The target is a DUF3887 domain-containing protein from the bacterium Spirosoma pollinicola, and the binder is a nanobody. The site spans a stretch of β-sheet, its neighboring loops and an adjacent helix.

Target sequence: MNHTTLFLIAGLLAHVAQAQTFRASATNSKLDSLAKLAQRFTNNNQPDSLYALMGDDFKKAISMNRVKQVLRGINKEAGEWISLESQAVTGGVAHYKAVFKLMSFNFYISQDKQGKIYTYLFKPL

Starting nanobody: QVQLQESGGGLVQPGGSLRLSCAASGSPISIYNMGWYRQPPGKQREWVATINHYGSLGYADSVKGRFAISRDNAKNTVYLQMNDLKPEDTAVYYCNALWGTDESWGQGTQVTVSS

Predicted complex (target, then binder):
């Protein structure tokens, strides 16, 4: 009997099971926390606090003043951010239905290696 | 804004292989989460694979073990190696780049897996 073949098959099955379980659980909870902080800072008009959640790579293209402009625009056109309704997590990007008083969006958020915001995107439904 | 152009699609028999390329211009891809999506005939666009900006990989269950995403930052290009192709892999394949508040899509390349 070939012990090397049996060892390789058992190792492959264990890796597949561990990867699926870990990925589904861990990625969703961290991104949920970031999204809820972003919701709170948006509703409390705290652009400095929201910007502090954003990672260095995110900040290379997007300034504090741009974040302030985006928050003002959301406040005027959409109103209060009422809820985040989880839709999916694919490729490390969490997708929500973001419900505001006056309209709703598809919302996408991801994090960098340091756990800071890397993607922060609203799209029409 | 990064502009994306896919190539390498075509007609292939079941069990065959194709390598898709996504050439980027206008910005370096090194800072983007890069991904492949596909739209089968008459169906919604679905996620296939992602390589994030620090090299971590993700795959849809339907393609795990058969497809491999990679990137070459020096060539500003992302690849999708597709092996053991099946008729259900028939779709238009789209490249996607995602960073900050920016999202870009290519125009797509047709992959047809048929006898």
């Amino acid at each position: 009997m070939n012990h090397t073949t049996l060892f390789l098959i058992a190792g492959l099955l264990a890796h597949v099971a561990q990867a699926q379980t870990f990925r589904a659980s861990a990625t969703n909870s961290k991104l949920d926390s970031l999204a809820k902080l972003a919701q709170r800072f948006t509703n409390n008009n705290q652009p400095d606090s929201l910007y502090a959640l954003m990672g260095d790579d995110f900040k290379k293209a997007i300034s504090m003043n741009r974040v302030k402009q985006v928050l003002r625009g959301i406040n005027k056109e959409a109103g209060e951010w009422i809820s985040l309704e989880s839709q999916a997590v694919t490729g490390g990007v969490a997708h929500y239905k973001a419900v505001f008083k006056l309209m709703s969006f598809n919302f996408y958020i991801s994090q960098d290696k340091q756990g800071k915001i890397y993607t922060y995107l609203f799209k029409p439904l | 804004q990064v502009q994306l152009q896919e190539s390498g699609g075509g007609l292939v028999q079941p069990g065959g292989s194709l390598r898709l390329s996504c050439a980027a211009s206008g910005s370096p891809i090194s800072i983007y989460n890069m991904g492949w999506y596909r739209q089968p005939p008459g169906k919604q666009r679905e996620w296939v694979a992602t390589i994030n900006h620090y090299g971590s990989l993700g795959y849809a269950d339907s393609v795990k073990g058969r497809f491999a995403i990679s990137r070459d930052n020096a060539k500003n290009t992302v690849y999708l190696q597709m092996n053991d192709l099946k008729p259900e892999d028939t779709a238009v394949y789209y490249c996607n780049a995602l960073w900050g508040t920016d999202e870009s899509w290519g125009q797509g390349t047709q992959v047809t897996v048929s006898s």

Residues are numbered sequentially along each chain, not by an antibody scheme. Every structure and outcome here is a model's prediction, with no laboratory measurement behind it. Each variant is compared with the running best, initially the starting nanobody.

## Variant 1: All three CDRs

With Ile31→Lys, Tyr54→Arg and Gly100→Phe, predicted affinity decreases. The original residues reach the target's Asp57, Asp112, Lys113, Tyr118 and Tyr120. The variant has no reliable pose, so the loss cannot be traced to one replacement.

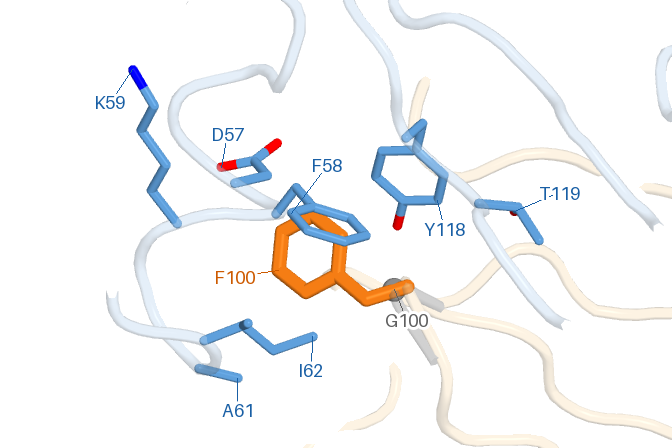
Gly100→Phe overlaid on the earlier pose near target Asp57, Phe58 and Tyr118, with the old side chain gray, the new one orange and target residues blue. Dashes in these pictures mark polar contacts in a single prediction; only those that persist from model to model count as bonds in the text.

## Variant 2: Position 98

Leu98→Phe, in CDR3, is predicted to destabilize the complex. Leucine rests against the target's Val93 and Thr119, whereas with phenylalanine the model cannot place the binder confidently. A rigid ring may fit this patch of sheet poorly.

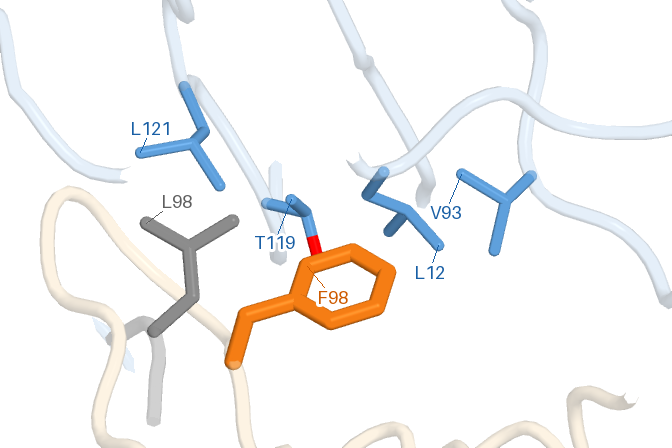
Leu98→Phe beside target Val93, Thr119 and Leu121.

## Variant 3: Position 58

Gly58→Ala, in CDR2, is computed to be unfavorable. The glycine has no lasting contact with the target, and the variant's pose is uncertain, so contacts offer no explanation.

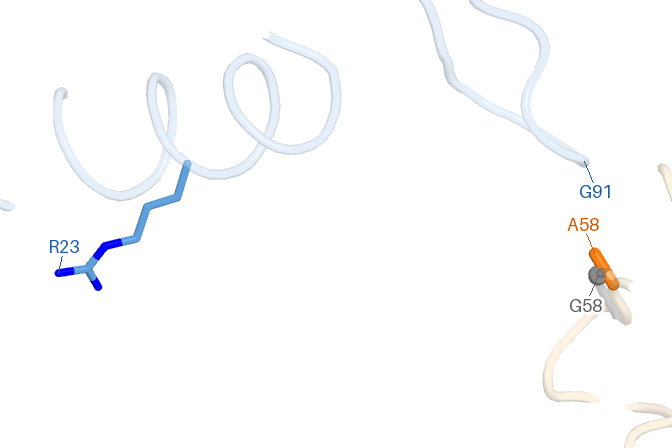
Gly58→Ala near target Arg23 and Gly91.

## Variant 4: Position 101

After Thr101→Leu in CDR3, the nanobody is less likely to bind, by the model. Threonine sits against the target's Phe58, while leucine yields no dependable pose. The space beside the helix may suit a shorter side chain.

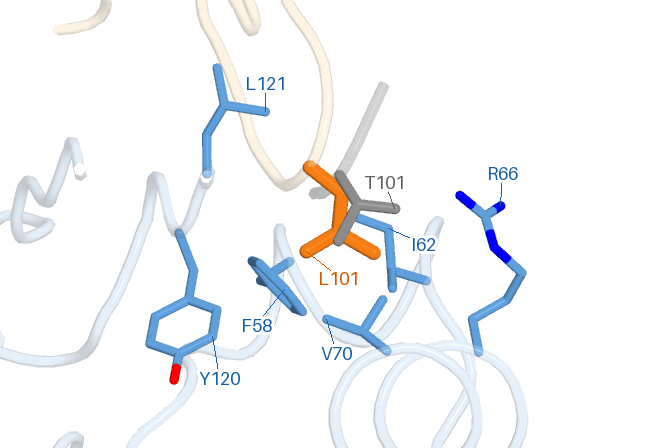
Thr101→Leu near target Phe58, Ile62 and Tyr120.

## Variant 5: Positions 100 and 102

Gly100→His and Asp102→Thr, both in CDR3, increase predicted affinity greatly. Gly100 offered only backbone hydrogen bonds, to the target's Tyr118 and Tyr120. Histidine still bonds to both backbones and adds packing against target Asp57, Phe58 and Tyr118. Thr102 grazes target Leu121, where aspartate had no steady partner.

As the pose shifts, the binder's Trp99 trades a hydrogen bond to target Asp57 for one to Thr119, and the binder's Ile31 and Asn33 lose some packing. Histidine plausibly fills space between helix and sheet, though the two replacements share the credit. Both carry forward.

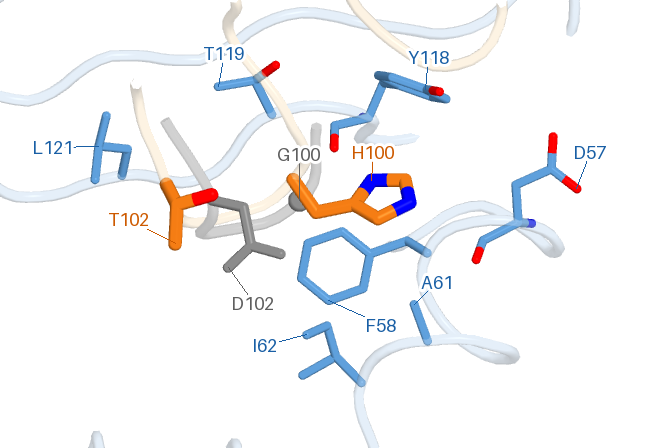
Gly100→His and Asp102→Thr with target Asp57, Phe58, Tyr118 and Leu121.

## Variant 6: Positions 31, 54 and 98

Predicted affinity falls sharply with Ile31→Thr, Tyr54→Arg and Leu98→Val. The old residues engage the target's Tyr118, its Asp112–Lys113 turn and its Val93/Thr119 patch, respectively. Without a trustworthy new pose, their effects cannot be separated.

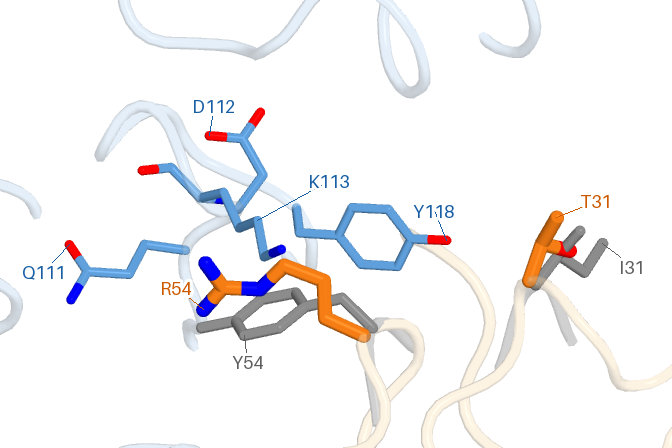
Tyr54→Arg and Ile31→Thr overlaid on the earlier pose, near target Asp112, Lys113 and Tyr118.

## Variant 7: Positions 53, 99 and 102

His53→Tyr, Trp99→Glu and Thr102→Ile leave predicted affinity about the same. Tyr53 keeps contact with the target's Tyr118 and adds Asp112. Glu99 gives up tryptophan's packing on target Ala61 and Ile62 but retains the backbone hydrogen bond to Thr119, and Ile102 has no steady contact. The tryptophan ring may be dispensable, unless gains and losses cancel. The running best stands.

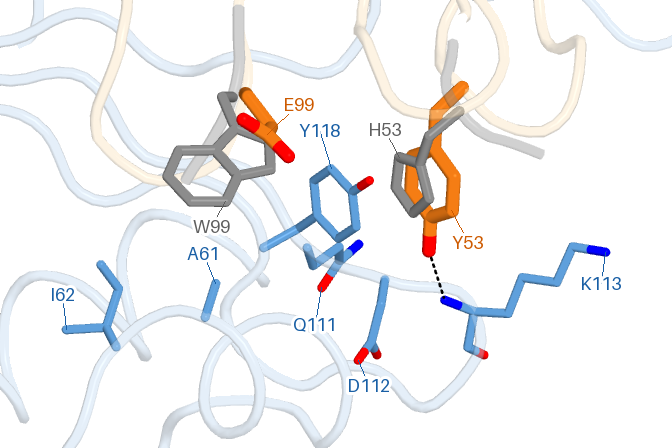
His53→Tyr and Trp99→Glu with target Ala61, Ile62, Asp112 and Tyr118.

## Variant 8: Position 33

Asn33→Tyr, in CDR1, is computed to be strongly unfavorable. Asparagine only brushes the sheet, while tyrosine presses on the target's Val93, Ser110 and Tyr118 and hydrogen-bonds to the Gln111 backbone. These richer contacts do not explain the loss. The pose also shifts, perhaps because the ring is hard to accommodate among its present neighbors.

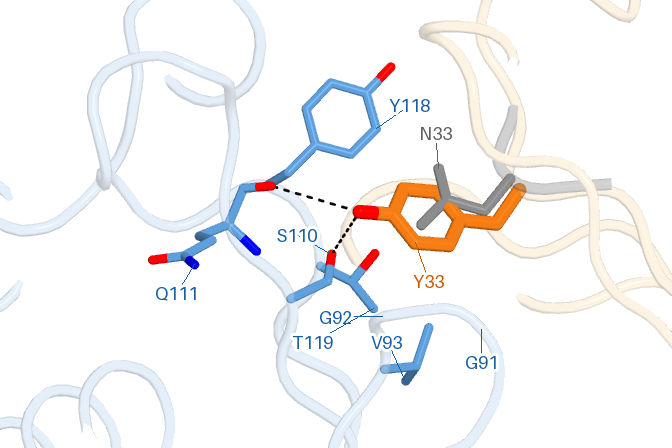
Asn33→Tyr with target Val93, Ser110, Gln111 and Tyr118.

## Variant 9: CDR1 and CDR2

Ile31→Thr, His53→Phe and Tyr54→Arg are predicted to destabilize the complex substantially. Thr31 keeps the backbone bond to the target's Tyr118, and Phe53 adds contact with Asp112. Arg54 loses target Asp112 and remains against Lys113, where like charges may repel. The pose moves, and the binder's Trp99 loses its bond to target Thr119. Any of these could contribute.

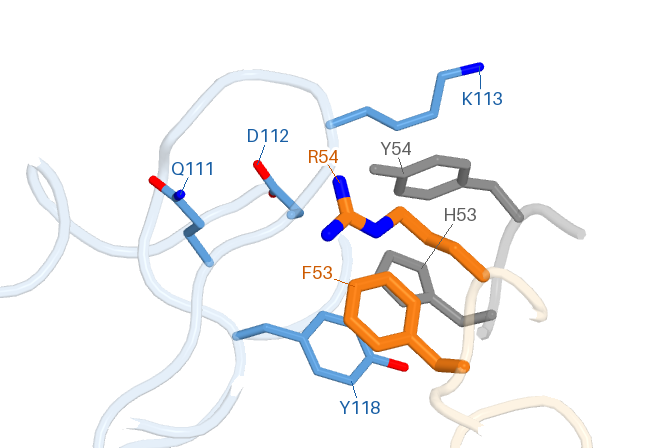
His53→Phe and Tyr54→Arg near target Asp112, Lys113 and Tyr118.

## Variant 10: Positions 99, 100 and 102

The model finds binding less likely with Trp99→Phe, His100→Gly and Thr102→Ser. Gly100 retains backbone bonds but loses histidine's packing. In a shifted pose, Phe99 lies against the target's Asp57, Ala61 and Tyr118 without the bond to Thr119, and Ser102 has no stable contact. This fits a useful role for His100 without isolating it.

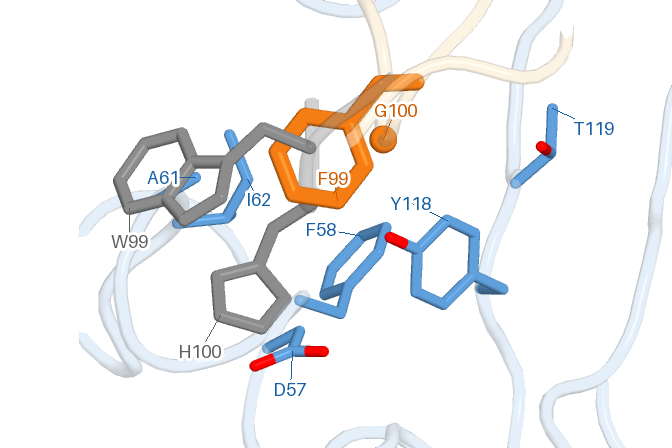
His100→Gly and Trp99→Phe with target Asp57, Phe58, Ala61 and Tyr118.

## Variant 11: Positions 50, 54 and 98

Thr50→Glu, Tyr54→Arg and Leu98→Met bring a large decrease in predicted affinity, and no convincing pose emerges. Thr50 lay against the target's Gly91, a potentially awkward spot for a long, charged side chain. The other replacements also alter contact residues, so the cause remains open.

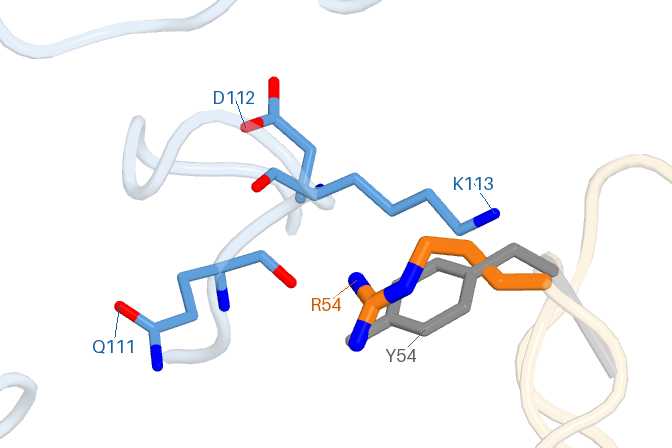
Tyr54→Arg overlaid on the earlier pose beside target Gln111, Asp112 and Lys113.

## Variant 12: Positions 54, 99 and 100

Together, Tyr54→Glu, Trp99→His and His100→Met are computed to be highly unfavorable. Glu54 leaves the target's Asp112 but touches Lys113 and bonds to its backbone. His99 contacts target Tyr118 and lacks the bond to Thr119. Met100 packs much as histidine did but cannot donate a side-chain hydrogen bond to the target's Tyr118 backbone. The lost CDR3 bonds are a plausible cause.

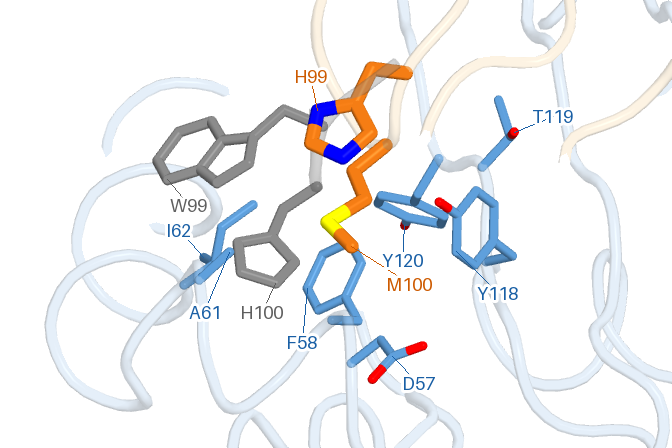
His100→Met and Trp99→His with target Asp57, Phe58, Tyr118 and Thr119.

## Variant 13: Position 98

Leu98→Arg makes the nanobody far less likely to bind, by the model. Leucine's fit against the target's Val93 and Thr119 gives way to an unresolved pose. Like phenylalanine, arginine is larger than leucine, and it would also bring charge to a mostly nonpolar patch.

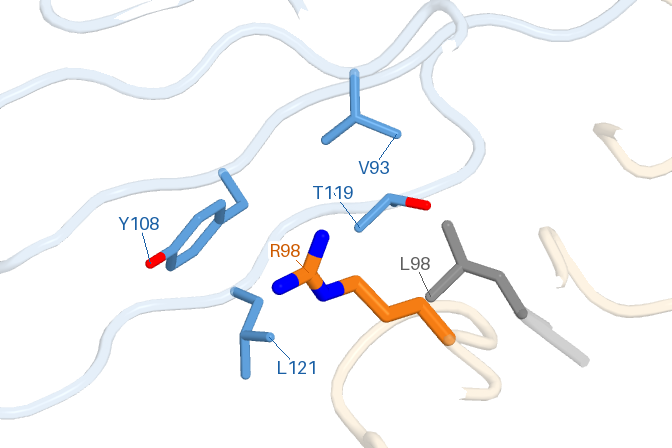
Leu98→Arg near target Val93, Tyr108, Thr119 and Leu121.

## Variant 14: Positions 98, 102 and 103

Leu98→Lys, Thr102→Val and Glu103→Gln are predicted to destabilize the complex severely. No reliable pose remains to inspect. Lysine would put charge near the target's Val93, and neutral glutamine cannot reproduce Glu103's salt bridge with target Lys123, so either could matter.

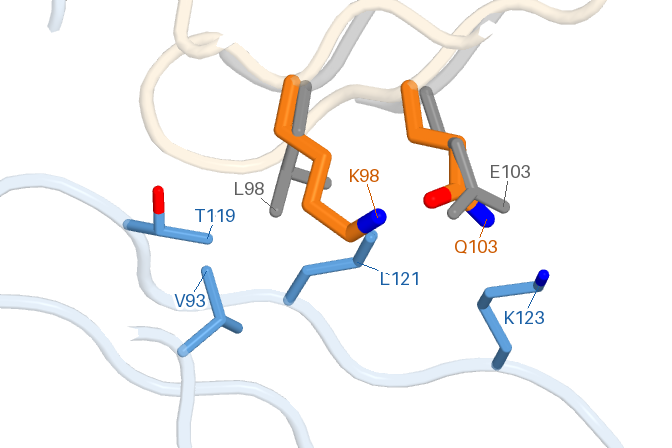
Glu103→Gln and Leu98→Lys overlaid on the earlier pose, with target Val93, Thr119 and Lys123.

## Variant 15: Positions 54, 98 and 102

For Tyr54→Arg, Leu98→Phe and Thr102→Ser, predicted affinity drops steeply. The binder's placement is again uncertain. Phe98 was already unfavorable alone in the starting design, and Arg54 could repel the target's Lys113, but their shares are unknown.

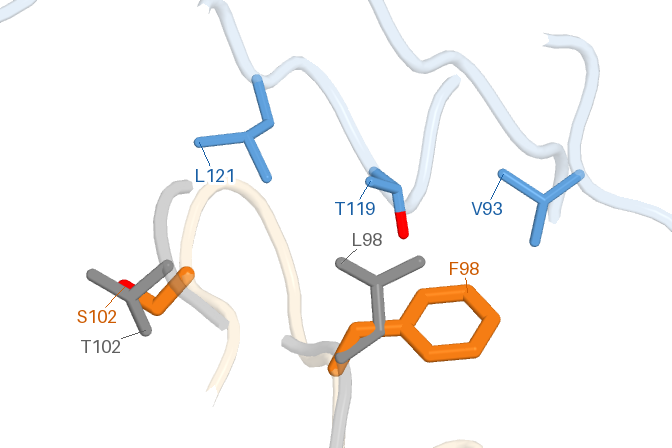
Leu98→Phe and Thr102→Ser overlaid on the earlier pose, near target Val93, Thr119 and Leu121.

## Variant 16: Positions 33, 56 and 99

Asn33→Tyr, Ser56→Asp and Trp99→Gly are predicted to stabilize the complex. In a shifted pose, Tyr33 covers the target's Val93, Ser110 and Tyr118 and hydrogen-bonds to Ser110. Asp56 reaches target Gln20 and bonds to its backbone, where serine had no steady contact. Gly99 sheds the tryptophan packing yet keeps the backbone bond to target Thr119.

Tyr33 alone was strongly unfavorable, so context matters. Removing the bulky tryptophan may let it settle, or Asp56 may supply the gain. All three replacements enter the running best.

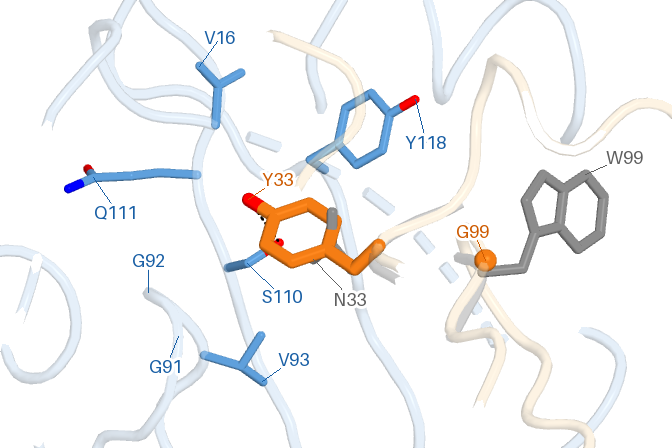
Asn33→Tyr and Trp99→Gly, with the old binder overlaid on the new pose, near target Val93, Ser110 and Tyr118.

## Variant 17: Position 103

Glu103→Phe decreases predicted affinity. The ring touches the target's Tyr108, Leu121 and Lys123 but forfeits the salt bridge to that lysine. Elsewhere the binder gains several contacts, while its Asp56 loses the bond to target Gln20. The charge pair appears to be worth more than the added packing.

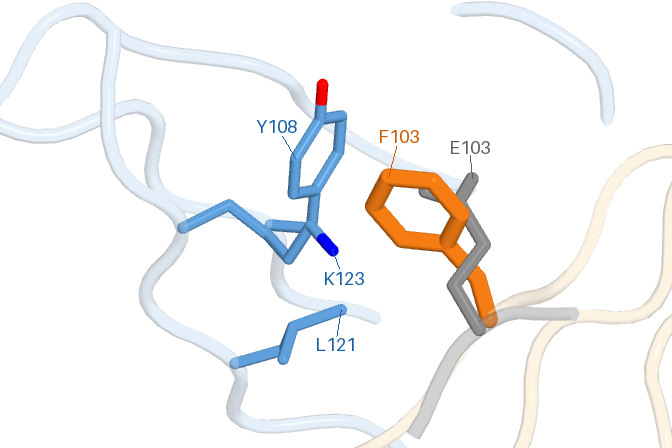
Glu103→Phe with target Tyr108, Leu121 and Lys123.

## Variant 18: Positions 33, 100 and 102

Tyr33→Asn, His100→Asn and Thr102→Ser are computed to be unfavorable. Asn33 merely skims the target's Val93. Asn100 preserves the hydrogen bonds but packs only against target Phe58, and Ser102 still grazes target Leu121. The pose shifts, separating the binder's Asp56 from target Gln20 and its Trp47 from target Gly91. Reduced packing is a reasonable explanation.

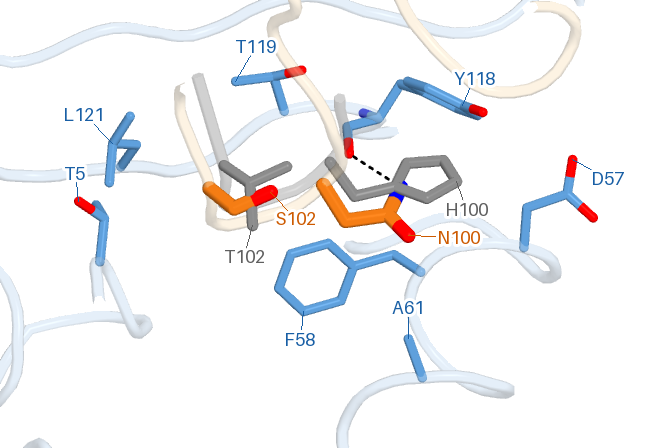
His100→Asn and Thr102→Ser with target Asp57, Phe58, Tyr118 and Leu121.

## Variant 19: Position 54

With Tyr54→Glu in CDR2, predicted affinity increases. Glutamate drops tyrosine's contact with the target's Asp112 and stays against Lys113, whose positive charge probably suits it. The binder's Leu57 gains a backbone-to-backbone bond with target Thr21, and its Tyr33 bonds to the target's Gln111 backbone, while its Asp56 loses the bond to target Gln20. Glu54 is kept, and its benefit here suggests that the loss in variant 12 came from the accompanying replacements.

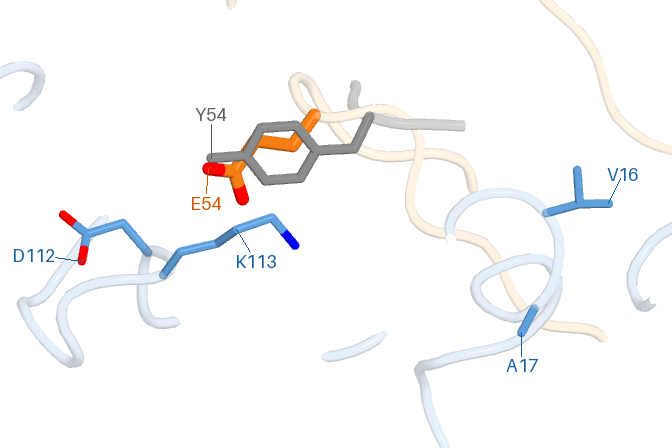
Tyr54→Glu beside target Asp112 and Lys113.

## What the target wants

The best design overall is variant 19, which carries Asn33→Tyr, Tyr54→Glu, Ser56→Asp, Trp99→Gly, Gly100→His and Asp102→Thr. It has a confidently modelled interface and is far more likely to bind than the start, by the model.

Final nanobody: QVQLQESGGGLVQPGGSLRLSCAASGSPISIYYMGWYRQPPGKQREWVATINHEGDLGYADSVKGRFAISRDNAKNTVYLQMNDLKPEDTAVYYCNALGHTTESWGQGTQVTVSS

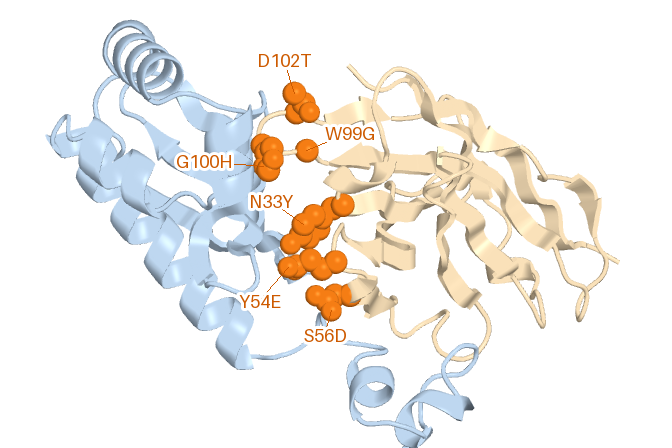
The whole final complex, with the target pale blue, the binder pale orange and side chains that differ from the start as orange spheres.

The predictions favor a CDR3 that hydrogen-bonds along the target's Tyr118–Tyr120 strand. At binder position 100, histidine supplies both packing and a hydrogen-bond donor. Position 99 can contribute through its backbone alone, position 98 favors leucine against target Val93 and Thr119, and position 101 prefers threonine to leucine beside the helix. Tyrosine at 33 covers the sheet, but is favored only in designs that also carry Gly99 and Asp56.

Acidic side chains suit the target's flanking lysines: the binder's Glu103 pairs with Lys123, while its Glu54 sits against Lys113 and its Asp56 forms a salt bridge there. The binder's Trp47 and Thr50 rest on the target's Gly91 loop, and CDR2 meets target Thr21 and Phe22.

The predictions argue against aromatic or positively charged residues at binder position 98, alanine at 58, and trading the charge at 103 for a ring. Arginine at 54 is also suspect, although it appeared only alongside other replacements.